# Reading a nanobody's interface with HypA, swap by swap

The starting design is a 121-residue nanobody set against a loop and neighbouring strand of the bacterial hydrogenase maturation factor HypA. Every structure and binding change here is a computational prediction, unconfirmed by measurement.

Target sequence: MHEGAIIHSIFETAKTIKEKENLKEISKIKIIVGQMHQVVEEIMFMYFDFMKKEYEGFENSELKIENINIKILCNHCGKTSEINEPVFVCPHCGSMETEIIAGNELHIASLEGMQNS

Starting nanobody: QVQLQESGGGLVQPGGSLRLSCAASGGTISGDAMSWVRQAPGEGREWVSSINSNGSSTFYADSVKGRFTIARDNVKNTLYLLMDSLKSDDTAVYYCAKLEVDGYGTATTHWGQGTQVTVSS

Folding the sequences together gives this model.
């Protein structure tokens, strides 16, 4: 499942950050997810709640998701547009000569927790 | 809220022709770019052709270039796709799409119901 692989990758990255920052318990993981990934938030939360039991110090953590809309630049008319579907036609002129300039993000924005000391 | 209804699909032999129509109601198409998008069984959506708001610019996927012609009639509030030299690979449900942009640059796509085109011997 696409969401499961994303959540697994998030926990592996968060585990590394937790160790580097000498954190004992993590209370919150905030991620940024671009619309290009087309995640279903309910499924993301389901995998998160299931998998957090497998990571020491994450058992009581919660996931926050910030969505980033897809933005394209049209190379034919020069305008930018925010779009909500992966059909990459410029809505101003109809050209397919577009490039994605936002919406492909997938990363941890913040990790909140208690230090070991 | 604009509603889009496609028609003109059907069963046709290879090399044949069809004309698809997309009638709009509850709103106008005259201010917006329009597209035809198709979806074959078990496949993702594939862009076919687009036309700007006044019809002065048209765009085609390489797979249909020279065979398909997009046109619009803003007075009749209707989008057309003339399909010539049809191949079996053109078999799909064809959707009309209206590309609406608000004053903040946010685009909303309005989809029609689709019309089936089947090209078979």

Numbering runs sequentially along each chain, without an antibody scheme.

The binder's CDR2 meets one end of the target loop: S50 hydrogen-bonds to the backbone of target G94, N52 rests against target C93, and F59 covers target H76, G94 and S95. In CDR3, L99 and V101 together span target V89, P91 and H92. G105 and A107 form backbone hydrogen bonds with target E82, and A107 also contacts target I83 and P91. From the framework, W47 lies against target V89 and M96, while W111 touches target V87 and hydrogen-bonds to E85.

Each variant is built on the best design so far, called the template.

## A33→V and S57→K

The variant carrying A33→V and S57→K has higher predicted affinity than the start and becomes the template. In CDR1, A33 only grazes target residues C90 to G94, whereas valine sits firmly against P91, C93 and G94. In CDR2, K57 brushes target H76, where serine had no lasting contact. Valine plausibly fills a small gap, though neither swap is tested alone. Binder N52 loosens from target C93, and binder W111 from target V87.

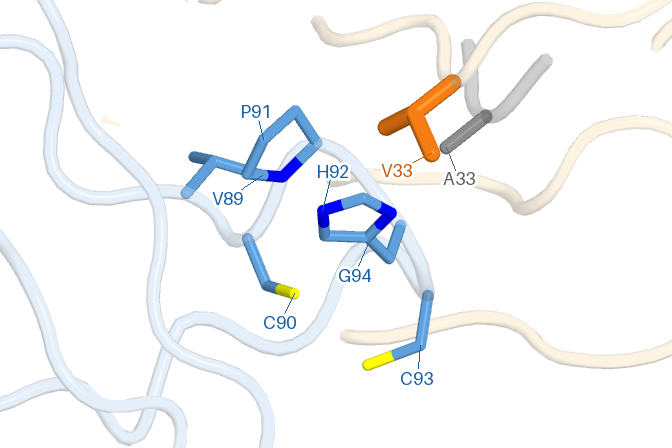
A33→V beside target V89 to G94, with the old side chain gray, the new one orange and target residues blue. In every panel, a dashed line is a polar contact in that particular model; the text counts only contacts that most of the models share.

## F59→Y and L99→P

My read on F59→Y with L99→P is a large predicted loss of affinity. The variant cannot be placed reliably, so its contacts are unknown. Tyrosine adds a hydroxyl near target H76, G94 and S95. Proline removes leucine's reach toward target V89 and P91 and may distort CDR3.

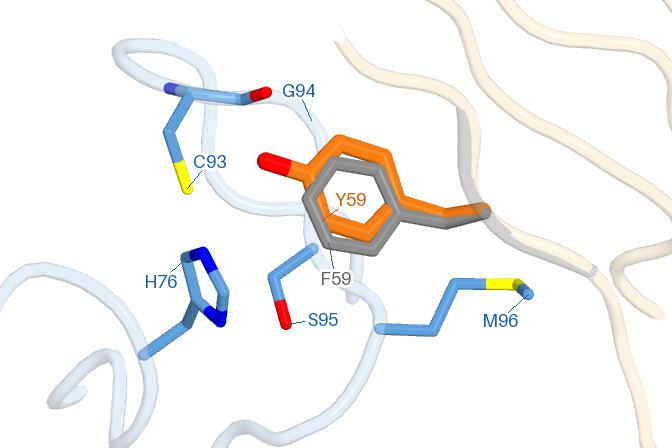
F59→Y, laid onto the template's pose, near target H76, G94 and S95.

## V33→R and A107→R

With V33→R and A107→R, predicted binding weakens sharply. Both original side chains are small, nonpolar neighbours of target P91. No dependable complex emerges, but long, charged arginines probably fit poorly around that ring.

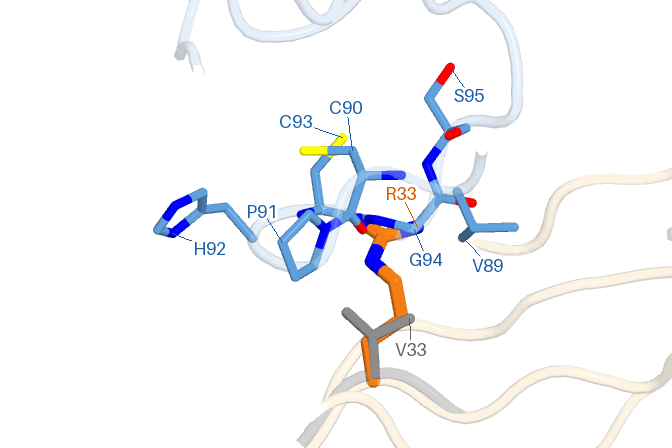
V33→R, overlaid on the template's pose, near target P91, C93 and G94.

## V33→L and V101→I

Under V33→L and V101→I, modelled binding is far worse. Both valines touch target P91, and each swap adds just one carbon, yet the binder's placement becomes uncertain. Both replacements are hydrophobic, which suggests that size or branching matters at one site or both.

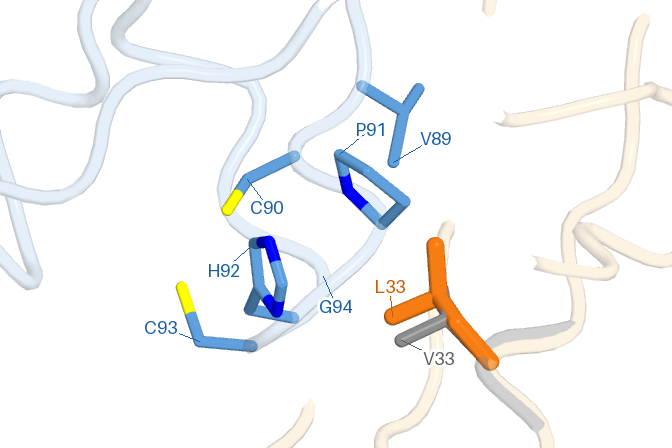
V33→L, in the template's pose, beside target P91, C93 and G94.

## V101→F and A107→L

Swapping in V101→F and A107→L drops predicted affinity far below the template's. Both enlarge side chains beside target P91, and no trustworthy pose results. Crowding at binder position 107 could also disrupt its backbone bond to target E82.

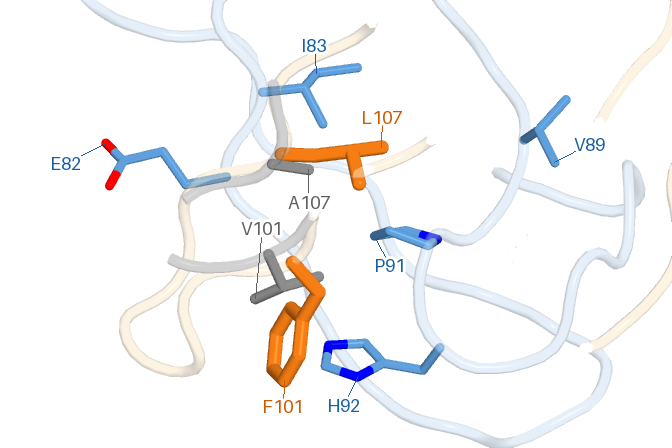
V101→F and A107→L, superimposed on the template's pose, near target E82, P91 and H92.

## F59→T and A107→H

I read F59→T with A107→H as a steep computed loss. Without a reliable structure, the old contacts are the only guide. Threonine gives up the aromatic surface against target H76, G94 and S95, while histidine puts a ring where only a methyl group met target P91.

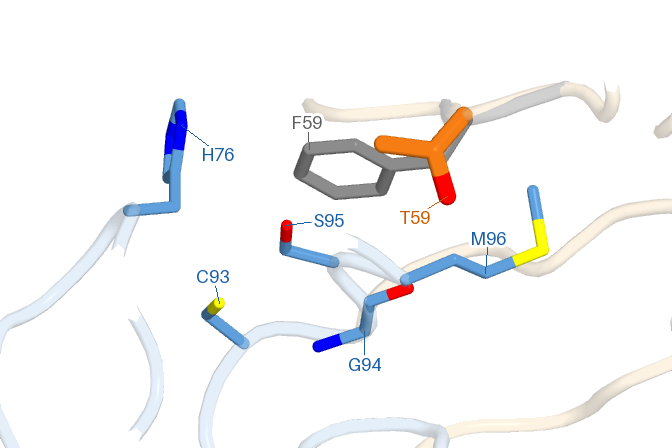
F59→T, laid onto the template's pose, beside target H76, G94 and S95.

## F59→Q and T106→Y

With F59→Q and T106→Y, binding is expected to weaken greatly. Flexible, polar glutamine replaces the ring over target G94 and S95. In CDR3, tyrosine replaces a threonine that only skims target N69 and E82. Losing the phenylalanine is a plausible cause, but the new arrangement is unresolved.

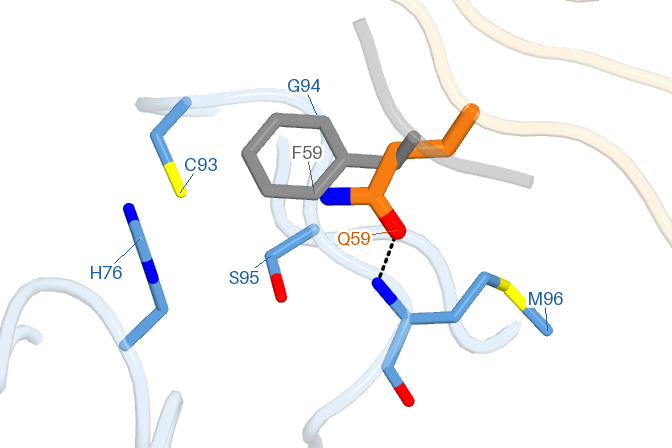
F59→Q with target H76 and C93 to M96.

## S50→Q and N52→F

Under S50→Q and N52→F, predicted binding is much worse. Glutamine may be too long to reproduce serine's hydrogen bond to target G94, and phenylalanine adds bulk where asparagine lightly met target C93. The model settles on no clear pose that could distinguish these explanations.

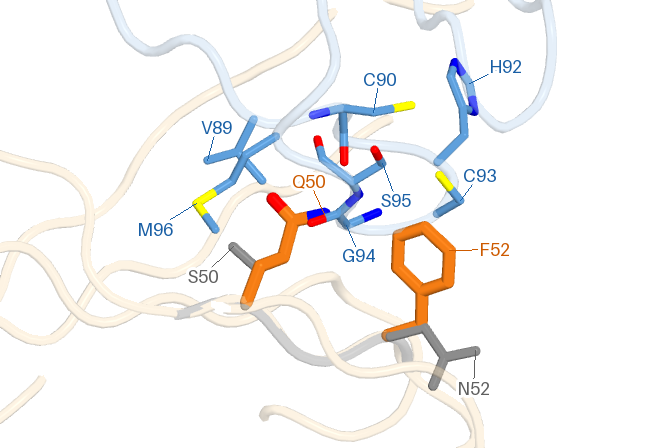
S50→Q and N52→F, overlaid on the template's pose, near target C93 and G94.

## V33→E and T106→Y

The variant with V33→E and T106→Y falls far below the template in computed affinity. Its geometry is uncertain, but glutamate could bury a charge in valine's place against target P91, C93 and G94. Tyrosine, near target N69 and E82, again accompanies a large loss and may contribute.

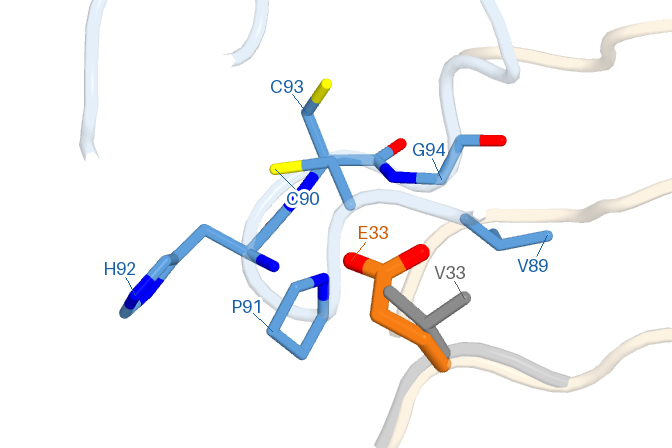
V33→E, in the template's pose, facing target P91, C93 and G94.

## S35→E and S50→G

For S35→E with S50→G, my read is a large predicted loss. Binder S35, in CDR1, lies at the edge of target V89, a hydrophobic neighbour that probably suits glutamate poorly. Glycine removes the hydroxyl that bonds to target G94. No credible complex is available to check either idea.

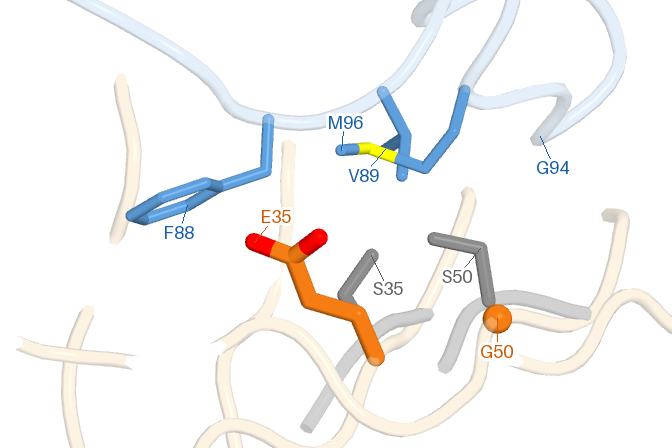
S50→G and S35→E with target F88, V89, G94 and M96.

## V33→W and S35→M

With V33→W and S35→M, modelled binding weakens severely, and the binder has no well-defined position. Tryptophan probably overfills valine's space against target P91, C93 and G94, while methionine adds length near target V89. Every replacement of V33 so far has fared badly, although always alongside another swap.

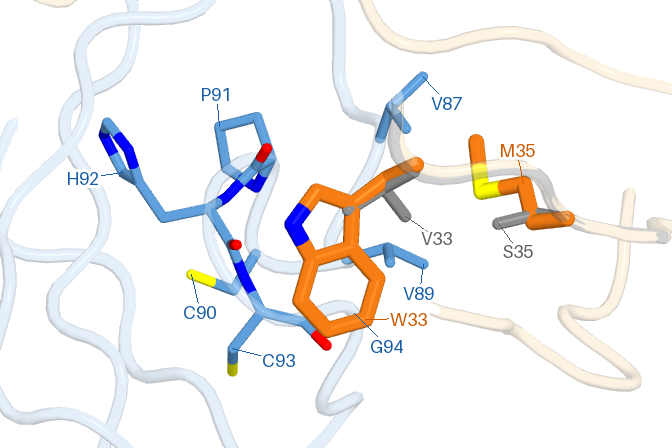
V33→W and S35→M, laid onto the template's pose, near target V89, P91 and G94.

## N52→I and G105→K

Under N52→I and G105→K, predicted binding is worse. Isoleucine meets target C93 more fully than asparagine did, but lysine loses glycine's faint contact with target E82. Binder K57 gains a hydrogen bond to target H76, and binder T106 bonds to target N69 and leans on E82. Meanwhile, binder T109 loses its hydrogen bond to target E85. These contacts do not readily explain the decline, though CDR3 may need glycine's flexibility.

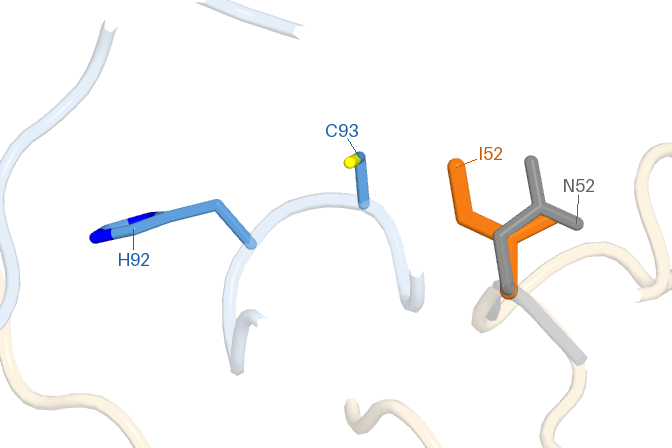
N52→I beside target H92 and C93.

## S50→G and L99→Y

The variant carrying S50→G and L99→Y roughly matches the template in predicted affinity and is not kept. Glycine loses the hydrogen bond to target G94. Tyrosine retains leucine's contacts with target V89 and P91 and extends to V87. Binder V33 and N52 also settle against target H92 and C93, respectively, so gains may offset the loss. Glycine's tolerance here casts suspicion on S35→E in the earlier pairing, without proving it responsible.

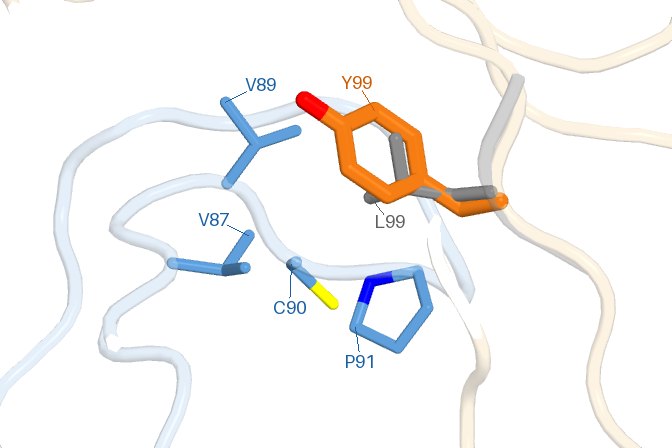
L99→Y with target V87, V89, C90 and P91.

## T58→P and V101→F

My read on T58→P with V101→F is a predicted gain, and this variant becomes the template. Phenylalanine reaches target H92 as well as valine's partner, P91. Binder T106 gains a hydrogen bond to target N69 and contact with I83. Neither residue at binder position 58 steadily touches the target, so any benefit from proline is probably indirect, perhaps through stiffening CDR2. Since F101 is acceptable here, A107→L looks the likelier problem in their earlier pairing.

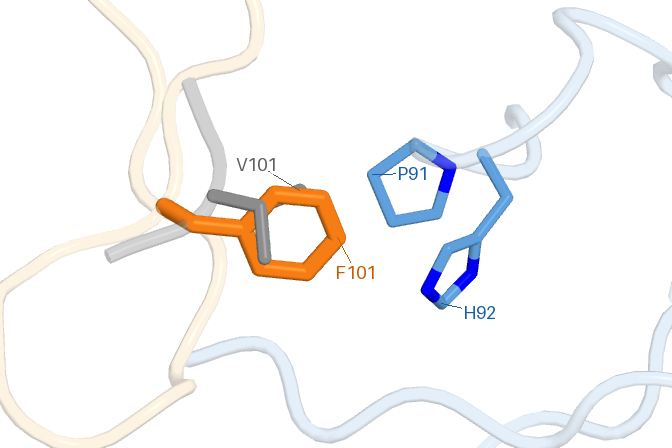
V101→F beside target P91 and H92.

## T106→R and T108→G

With T106→R and T108→G, computed binding weakens. Arginine lies against target E82 but gives up threonine's bond to target N69 and contact with I83. Glycine keeps only a light touch on target N84, where threonine sat closely, and on E85. Binder A107 gains a backbone bond to target N84, apparently too little to compensate.

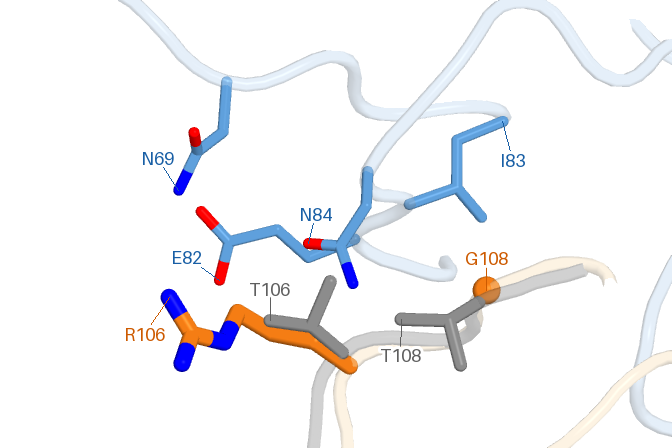
T106→R and T108→G with target N69, E82, I83 and N84.

## F101→V and T109→V

Under F101→V and T109→V, predicted binding is better, and both swaps enter the template. The restored V101 contacts target P91 and H92, so that reach does not require a ring. In CDR3, V109 trades threonine's hydrogen bond to target E85 for nonpolar contact with the same residue.

Binder G105 regains its starting backbone bond to target E82, and binder A107 its contact with target I83. Binder F59 releases target H76, and T106 releases target N69 and I83. Better seating along the strand may explain the gain, but neither swap can take sole credit.

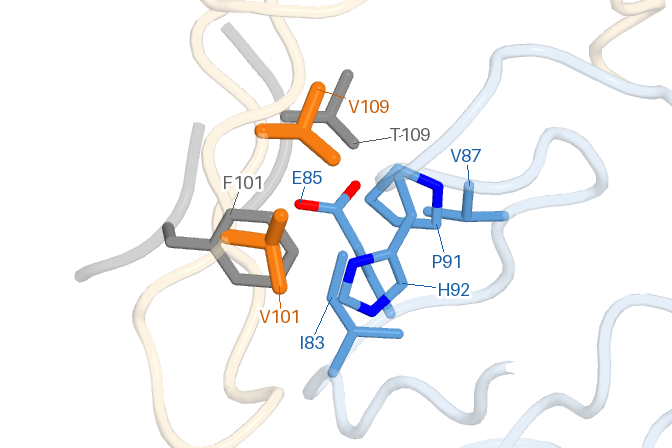
F101→V and T109→V near target E85, P91 and H92.

## F59→L and T106→E

Introducing F59→L and T106→E lowers predicted affinity far below the template's. Leucine keeps contact with target S95 but loses G94. Glutamate puts a negative charge close to target E82, which threonine only brushed. Reduced packing and charge repulsion are both plausible causes.

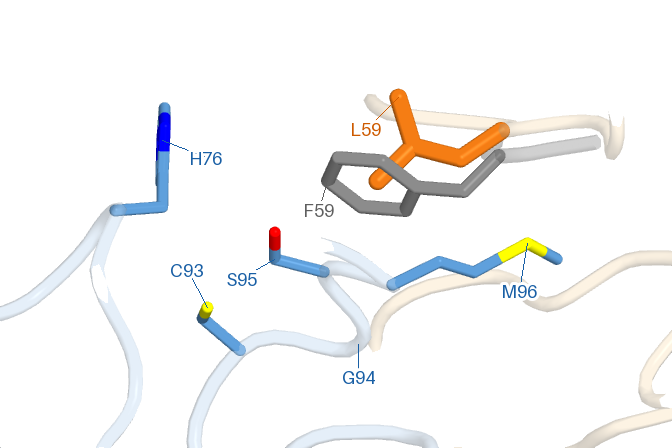
F59→L near target H76, G94 and S95.

## The resulting design and what HypA favors

The best design comes from the F101→V and T109→V variant. It differs from the start by A33→V, S57→K, T58→P and T109→V, and is predicted to bind far better, with moderate confidence in the modelled interface.

Final sequence: QVQLQESGGGLVQPGGSLRLSCAASGGTISGDVMSWVRQAPGEGREWVSSINSNGSKPFYADSVKGRFTIARDNVKNTLYLLMDSLKSDDTAVYYCAKLEVDGYGTATVHWGQGTQVTVSS

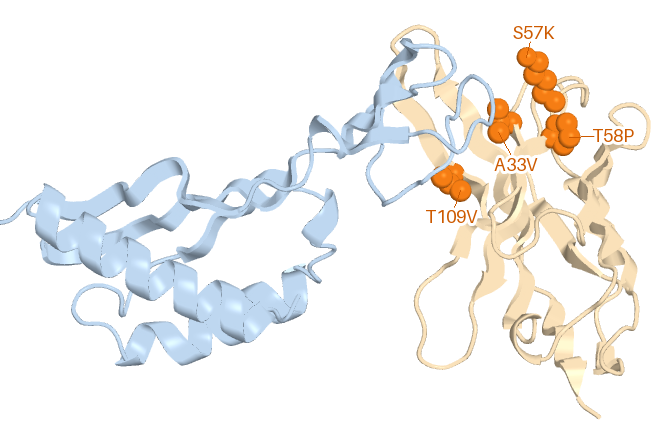
The final complex, with HypA pale blue, the nanobody pale orange and side chains that differ from the start as orange spheres.

The predictions favor a close, mostly nonpolar fit around the target's V89 to S95 loop. On the binder, that means a compact valine at 33, phenylalanine at 59, and hydrophobic surface at 99 and 101, where aromatic rings can be accommodated. Binder S50 supplies a short hydrogen-bond donor to target G94, and framework W47 covers target V87 to V89.

Along the target strand, they favor small binder residues, G105 and A107, whose backbones pair with target E82. Binder V109 and W111 meet target E85 through packing and a hydrogen bond, respectively.

Because the swaps come in pairs, the cautions are inferences. The predictions argue against enlarging binder positions 33 and 107, replacing F59, putting proline at 99, or placing acidic side chains beside target V89 or E82.